# Mutating a minibinder against an SRPBCC family protein

The target is an SRPBCC family protein: MTDNEFTIVIDTNAPVVSSGKILISASPEKVLAILKDIPKWQDWRADIEYVKLIEQADNSVGTGTRFEWKANGLKYQSKIHTSSNHSFGWTGKTIGAFAIHNWSVDPNGQRTEVKVSESLSGFAINLMRRKMNRELPDLINKDLMELKYRCEK

The starting minibinder is: QFSPEERRELMKLFRRIVRRFFAASGDDDGESEAEIDARIEEDGEAGLEQHPEEFAQFMRFLEEQLQ

This is the structural model for those sequences.
């Protein structure tokens, strides 16, 4: 991923950094629209208990939008830092941890190549770094597969 | 703020909880008990020093994962 696409870039010095990619048989526009529709994430992301936008003067979902969500027993406070025709990124704060999530889409013939990178930092991540480095790639792949399934229906 | 004695007692409790969590999750990666304790101490003390309320929340979260 290039730094030019994202307001907040992946912290490559973080104790946990991982990335993945997938090909999706849908247009880049459809893939991003589904990904950006945060209120509907619990419809297709199995680990999400709830998600809600934090009330703002502006009802649109875009750069600066804050949202709260709960997954796997952890509550996250998140903010969108990048939202464009090619890219979508947010930060997440939870107990002892800070995450950067950067997603991008590119046309690839009749399909869309989706790339995601994540970095995790904080004292809890330092402590758990071996577990998280082992598990994050599988979590990323799961997110990619669930997006693919949702998009291709 | 915590007194020096309170911090020492919190670190003892933290070490016990984290060791139980690593044992249950299989997260020792072949480390000796001494190596695990050293990692717990260094990272735990950093968390307790910088964010004591968040450190306590993290301890409770780990206990909840142990059921």
């Amino acid at each position: 991923m290039t730094d030019n696409e994202f307001t907040i870039v992946i912290d490559t010095n973080a104790p946990v950094v991982s990335s993945g990619k997938i090909l999706i048989s849908a247009s880049p526009e459809k893939v991003l629209a589904i990904l950006k529709d945060i209120p509907k994430w619990q419809d297709w992301r199995a680990d999400i208990e709830y998600v809600k936008l934090i009330e703002q003067a502006d009802n649109s979902v875009g750069t600066g939008t804050r949202f709260e969500w709960k997954a796997n027993g952890l509550k996250y406070q998140s903010k969108i830092h990048t939202s464009s025709n090619h890219s979508f990124g947010w930060t997440g704060k939870t107990i002892g941890a800070f995450a950067i999530h950067n997603w991008s889409v590119d046309p690839n013939g009749q399909r869309t190549e989706v790339k995601v990178s994540e970095s995790l930092s904080g004292f809890a991540i330092n402590l758990m770094r071996r577990k998280m480095n082992r598990e994050l790639p599988d979590l990323i792949n799961k997110d990619l597969m669930e997006l693919k399934y949702r998009c291709e229906k | 703020q915590f007194s020096p004695e309170e911090r020492r007692e919190l670190m003892k409790l933290f070490r016990r909880i984290v060791r139980r969590f690593f044992a249950a999750s299989g997260d020792d990666d072949g480390e000796s008990e001494a190596e695990i304790d050293a990692r717990i101490e260094e990272d735990g003390e950093a968390g307790l020093e910088q964010h004591p309320e968040e450190f306590a929340q993290f301890m409770r979260f780990l206990e909840e994962q142990l059921q």

All structures and binding outcomes here are computer predictions, not measurements.

## Step 1: F61R

The binder's Phe61, in helix 3, rests against the target's Leu74. Does F61R increase predicted binding, decrease it or leave it unchanged?

It decreases it sharply. Arg61 still touches Leu74 and hydrogen-bonds to the backbone of the target's Gly73, but a charged group is probably a poor substitute for a greasy ring here.

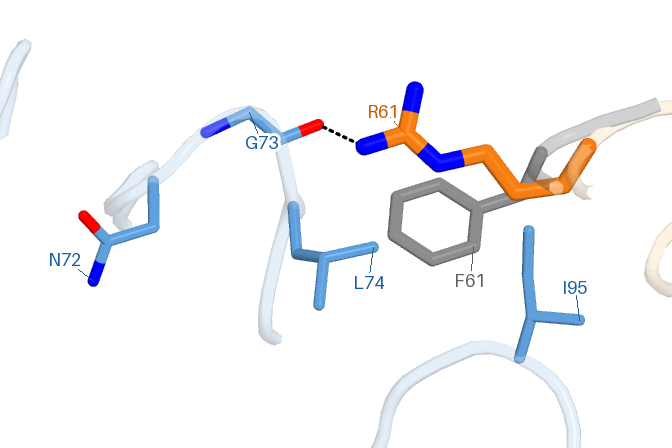
F61R near the target's Gly73 and Leu74, with the old side chain gray, the new one orange and target residues blue. Here and below, any dashes link polar atoms that lie close in one sampled model; the text counts only contacts that most of the models share.

## Step 2: F58L

Phe58, also in helix 3, contacts the target's Ile95, Phe123, Ala124 and Leu127. Does F58L make the binder bind better?

Yes, predicted binding rises, and this becomes the running best. Leu58 keeps all but Leu127, and the binder's Phe61 now reaches Ile95. The smaller side chain may let the helix settle more snugly.

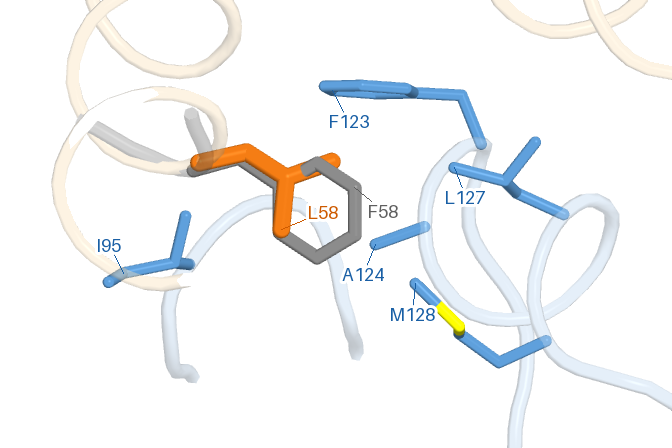
F58L among the target's Ile95, Phe123, Ala124 and Leu127.

## Step 3: F21Y

In helix 1, Phe21 lies against the target's Met128 and Lys131. Is binding up, down or flat after F21Y?

About flat in the prediction, so Phe21 stays. Tyr21 keeps Met128 and loses Lys131, while the binder's Asp29 gains a salt bridge to the target's Arg134. The extra hydroxyl seems tolerated.

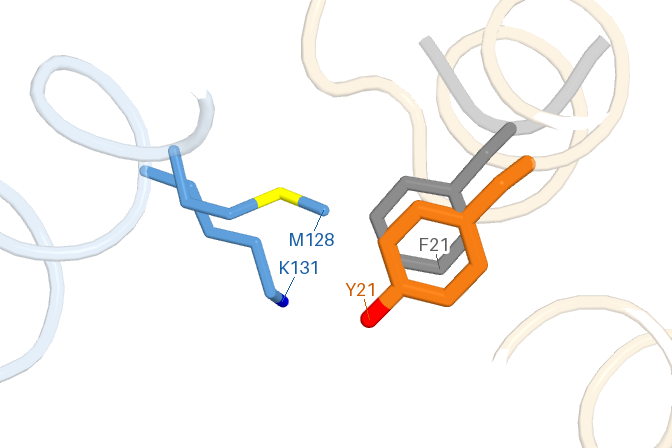
F21Y beside the target's Met128 and Lys131.

## Step 4: D27Y

The binder's loop residue Asp27 forms a salt bridge with the target's Arg134, touches Lys131 and hydrogen-bonds to its backbone. How would you describe binding after D27Y?

Predicted binding is impaired, and the mutation is dropped. Tyr27 keeps the Lys131 contacts and adds the target's Arg130, but loses the salt bridge. A bulky ring may sit poorly in this loop.

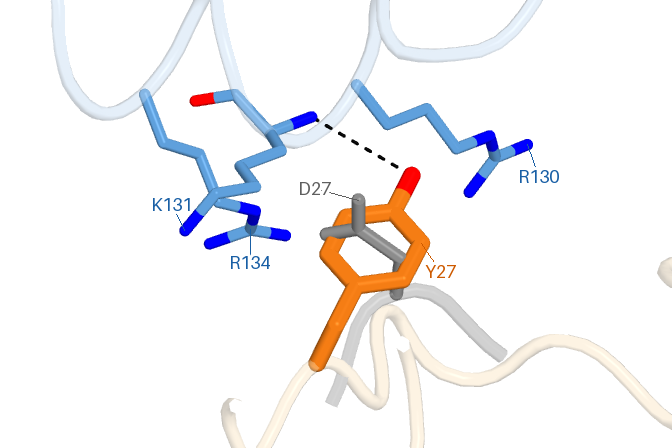
D27Y with the target's Arg130, Lys131 and Arg134.

## Step 5: F61A

Phe61 now spans the target's Leu74 and Ile95. Does F61A hurt binding?

Yes, badly, by the prediction. Ala61 only grazes Ile95, and the binder's Leu62 loses the target's Met128. A methyl group is probably too small to cover this hydrophobic patch.

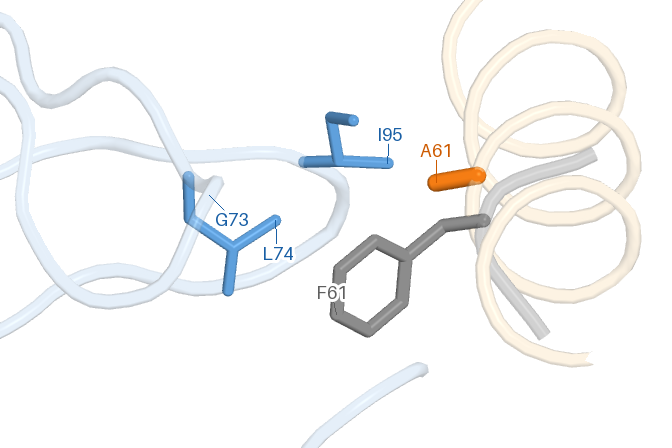
F61A near the target's Leu74 and Ile95.

## Step 6: D43Y

Asp43, in helix 2, touches the target's Asn126 and Leu127 and forms a salt bridge with Arg129. Will D43Y strengthen binding, weaken it or make no difference?

It strengthens predicted binding and joins F58L in the running best. Tyr43 gives up the salt bridge but keeps the other contacts, and the binder's Ile40 now meets Leu127. A ring plausibly suits that leucine better than a carboxylate does.

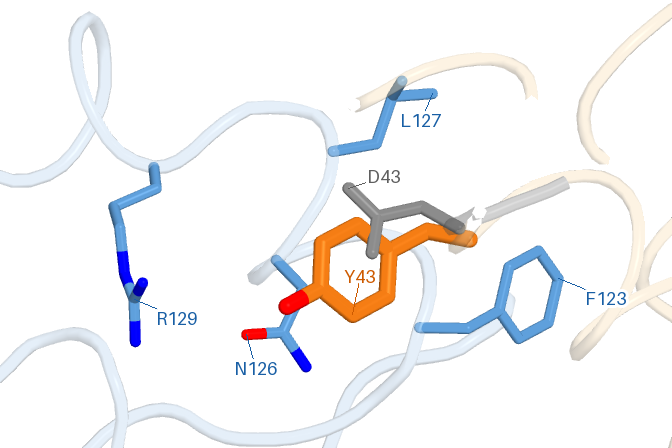
D43Y beside the target's Asn126, Leu127 and Arg129.

## Step 7: F61R with Tyr43 in place

Phe61 still covers the target's Leu74 and Ile95. Does F61R improve binding in this newer design?

No, predicted binding is far worse, and no reliable pose emerges. This again suggests that the patch disfavors charge.

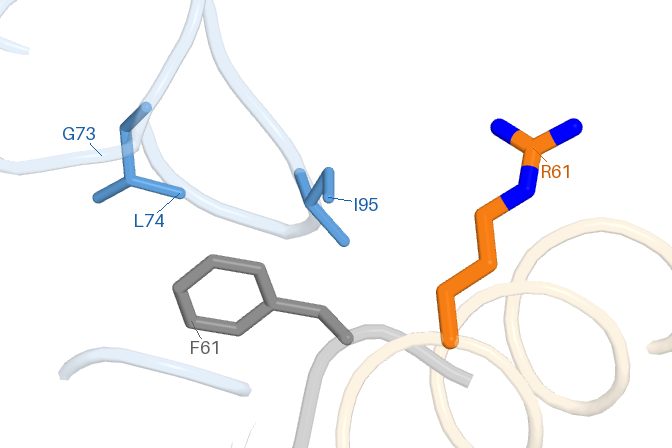
F61R laid onto the earlier design's pose, near the target's Leu74 and Ile95.

## Step 8: Y43F

The binder's Tyr43 leans on the target's Asn126 and Leu127. Y43F removes its hydroxyl, so does binding go up, down or nowhere?

Far down, in the prediction. Phe43 touches the same residues, though the binder's Glu54 loses a hydrogen bond to the backbone of the target's Gly96. The hydroxyl appears to matter, but these contacts do not show why.

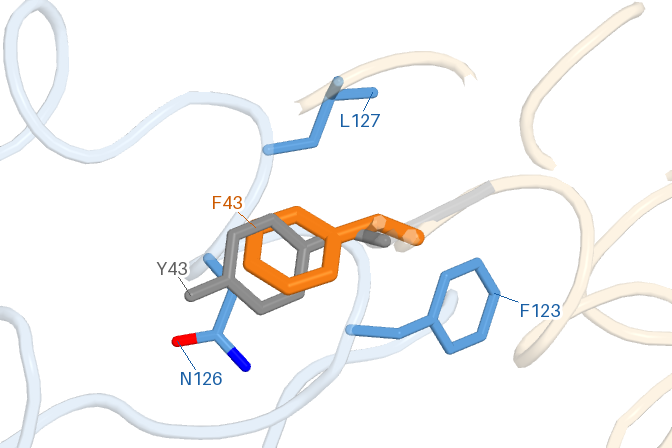
Y43F against the target's Asn126 and Leu127.

## Step 9: E54S

Glu54, in helix 3, pairs with the target's Lys93, hydrogen-bonds to the Gly96 backbone and touches Phe123. What becomes of binding with E54S?

It is predicted to weaken. Ser54 retains only Phe123, probably because it lacks the charge and reach for the two polar links.

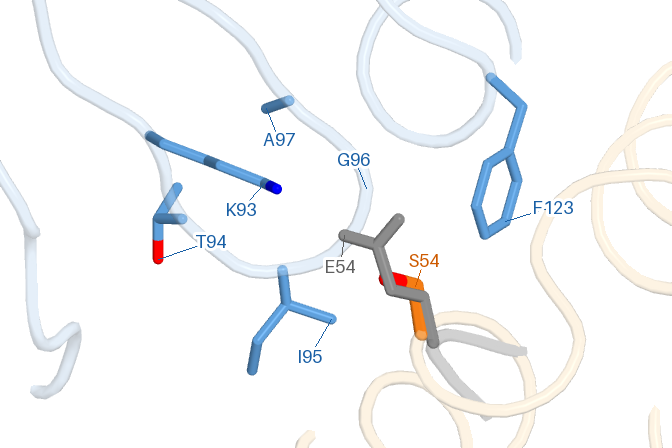
E54S with the target's Lys93, Gly96 and Phe123.

## Step 10: L62R

Leu62, further along helix 3, sits against the target's Met128. Does L62R harm binding?

Yes, predicted binding falls steeply, leaving no trustworthy pose. Arginine likely brings unwelcome charge to a nonpolar contact.

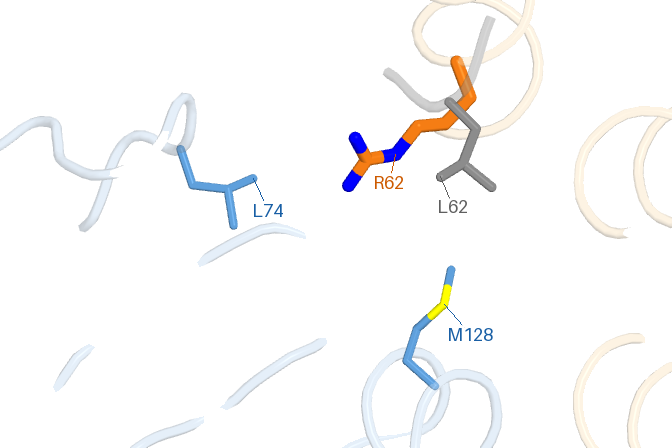
L62R laid onto the earlier design's pose, near the target's Leu74 and Met128.

## Step 11: V18D

Val18, in helix 1, contacts the target's Leu127. Would you class binding after V18D as increased, decreased or unchanged?

Greatly decreased, by the prediction, and the binder cannot be placed with confidence. Burying a carboxylate against leucine is probably costly.

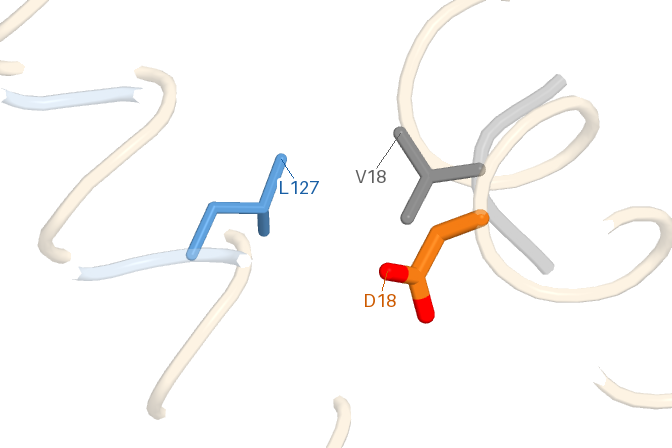
V18D laid onto the earlier design's pose, beside the target's Leu127.

## Step 12: F14W

One helical turn earlier, the binder's Phe14 also meets the target's Leu127. Does F14W help binding?

No, predicted binding is much worse. Trp14 keeps that contact, but the binder's Ile40 loses its own. The larger ring may crowd the cluster around Leu127.

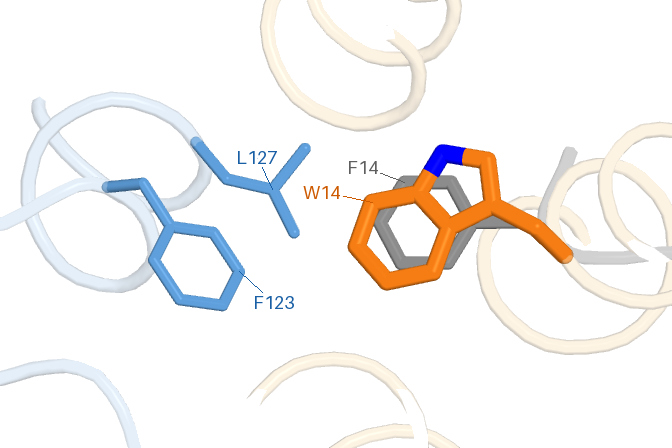
F14W near the target's Phe123 and Leu127.

## Step 13: R39K

Arg39, in helix 2, hydrogen-bonds to the backbone of the target's Leu127. Does binding rise, fall or hold after R39K?

It falls a long way in the prediction. Lys39 keeps the bond, but the binder's Ile40 leaves Leu127 and its Asp27 stops resting on the target's Lys131. Arginine's broader tip may hold the surroundings in place better.

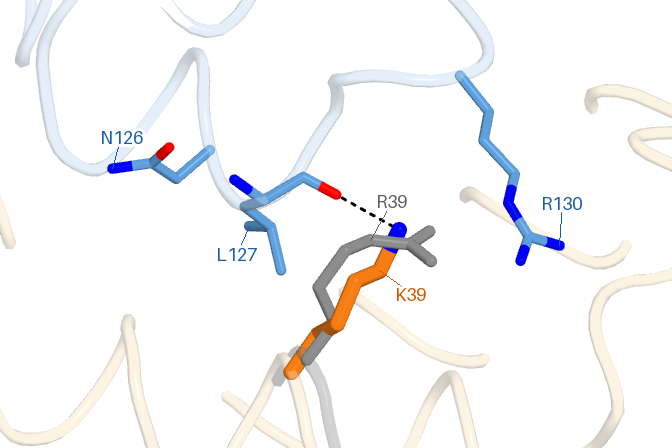
R39K with the target's Asn126, Leu127 and Arg130.

## Step 14: D27G/D29E

In the binder's loop, Asp27 touches the target's Lys131 and pairs with Arg134. Asp29 forms salt bridges with Arg130 and Arg134, plus a backbone hydrogen bond to Arg130. How does binding fare with D27G/D29E?

Predicted binding improves, and both mutations enter the running best. Gly27 merely brushes these three residues, Glu29 pairs with Arg134, and the binder's Ser25 now meets Lys131. Glycine's flexibility or glutamate's reach may help, but their effects cannot be separated.

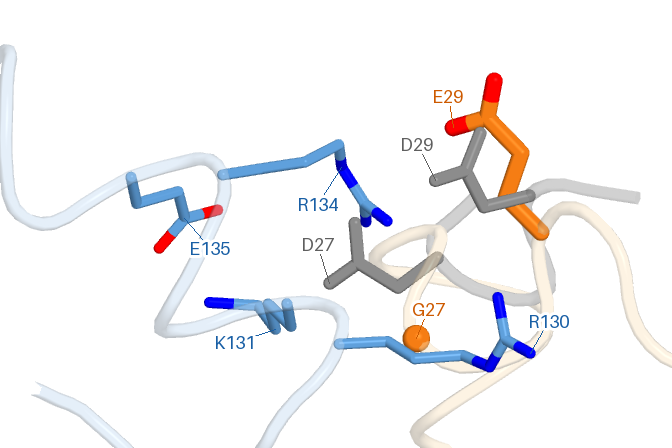
D27G/D29E facing the target's Arg130, Lys131 and Arg134.

## Step 15: F61L/L62N

The binder's Phe61 covers the target's Leu74 and Ile95, and its Leu62 touches Met128. Does F61L/L62N damage binding?

Yes, severely in the prediction, and the binder adopts a different pose. Leu61 meets the target's Glu68, Lys75, Tyr76 and Gln77, while Asn62 hydrogen-bonds to Thr94 and the Lys75 backbone. The original hydrophobic anchor is probably weakened, though neither mutation can be singled out.

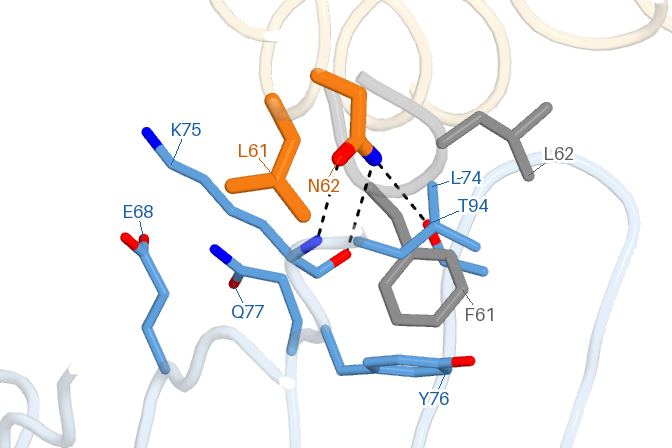
F61L/L62N with the old binder laid onto the new pose, near the target's Glu68, Lys75, Tyr76, Gln77 and Thr94.

## Step 16: E31L/E54Q

The binder's loop residue Glu31 pairs with the target's Arg130, while Glu54 engages Lys93, Gly96 and Phe123. Does E31L/E54Q raise binding, lower it or leave it alone?

It lowers predicted binding drastically, with no dependable pose. Removing two salt-bridging charges is a likely cause, but each one's share is unknown.

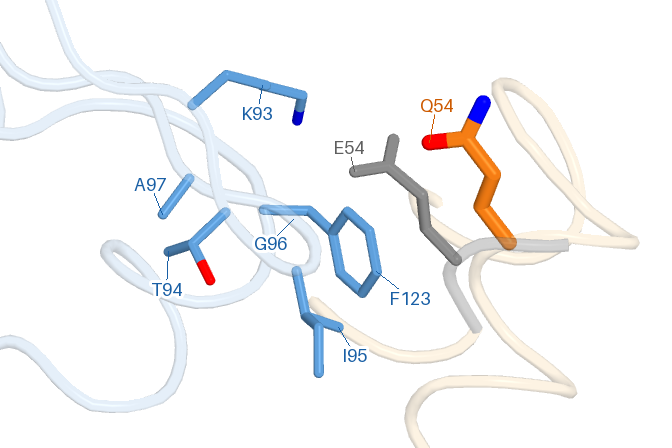
E54Q laid onto the earlier design's pose, near the target's Lys93, Gly96 and Phe123.

## Step 17: R39K/E54D

The binder's Arg39 bonds to the target's Leu127 backbone and lies near the like-charged Arg130, while Glu54 still engages Lys93, Gly96 and Phe123. Does R39K/E54D give better binding?

No, predicted binding is worse. Lys39 keeps its bond and rests on Leu127. Asp54 keeps Gly96 and Phe123 and adds Ile95, but loses Lys93. Aspartate may be too short for that salt bridge, although R39K was already unfavorable alone.

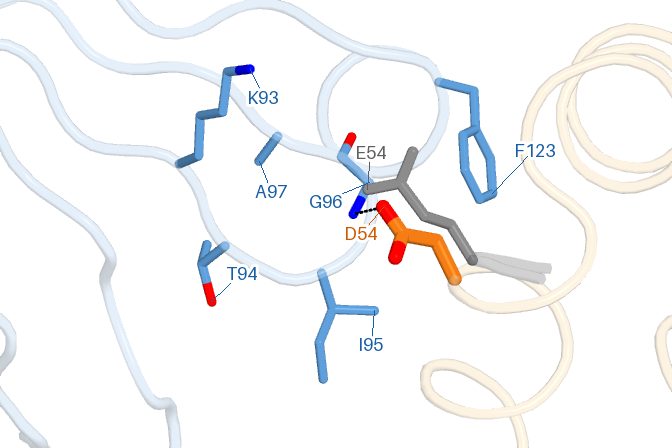
E54D with the target's Lys93, Ile95, Gly96 and Phe123.

## The final design

The best design carries D27G/D29E/D43Y/F58L. It is predicted to bind far better than the start, through a confidently modelled interface.

Its sequence is: QFSPEERRELMKLFRRIVRRFFAASGGDEGESEAEIDARIEEYGEAGLEQHPEEFAQLMRFLEEQLQ

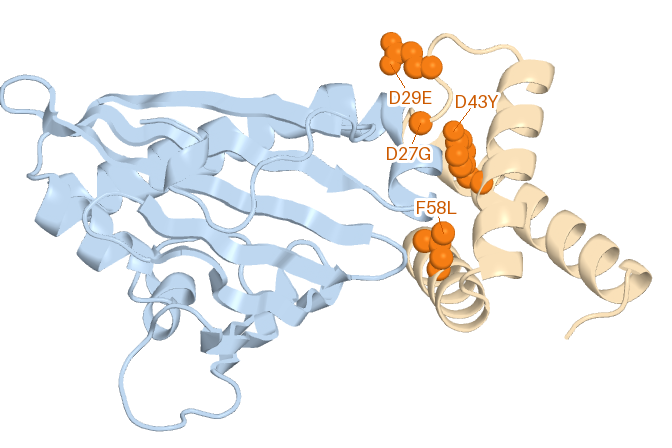
The final complex, with the target pale blue, the binder pale orange and side chains that differ from the start as orange spheres.

## What this target wants

The predictions favor well-fitted hydrophobic side chains at the center. The binder's Phe14, Val18, Phe22, Ile40 and Tyr43 surround the target's Leu127, while Phe21, Phe22 and Leu62 cover Met128. Leucine is preferred to phenylalanine at binder position 58, facing Ile95, Phe123 and Ala124, and phenylalanine outdoes every replacement tried at 61, facing Leu74 and Ile95. Position 21 accepts either phenylalanine or tyrosine.

Around that center, they favor glutamates at binder positions 29, 31 and 54, opposite the target's Arg134, Arg130 and Lys93, with Glu29 tested only alongside Gly27. Arg39 supplies a hydrogen bond to the target's backbone.

They disfavor charge at binder positions 18, 61 and 62, extra bulk at 14 and 27, and short side chains at 54 and 61. Even conservative swaps, such as lysine at 39 or phenylalanine at 43, can cost a great deal of predicted binding.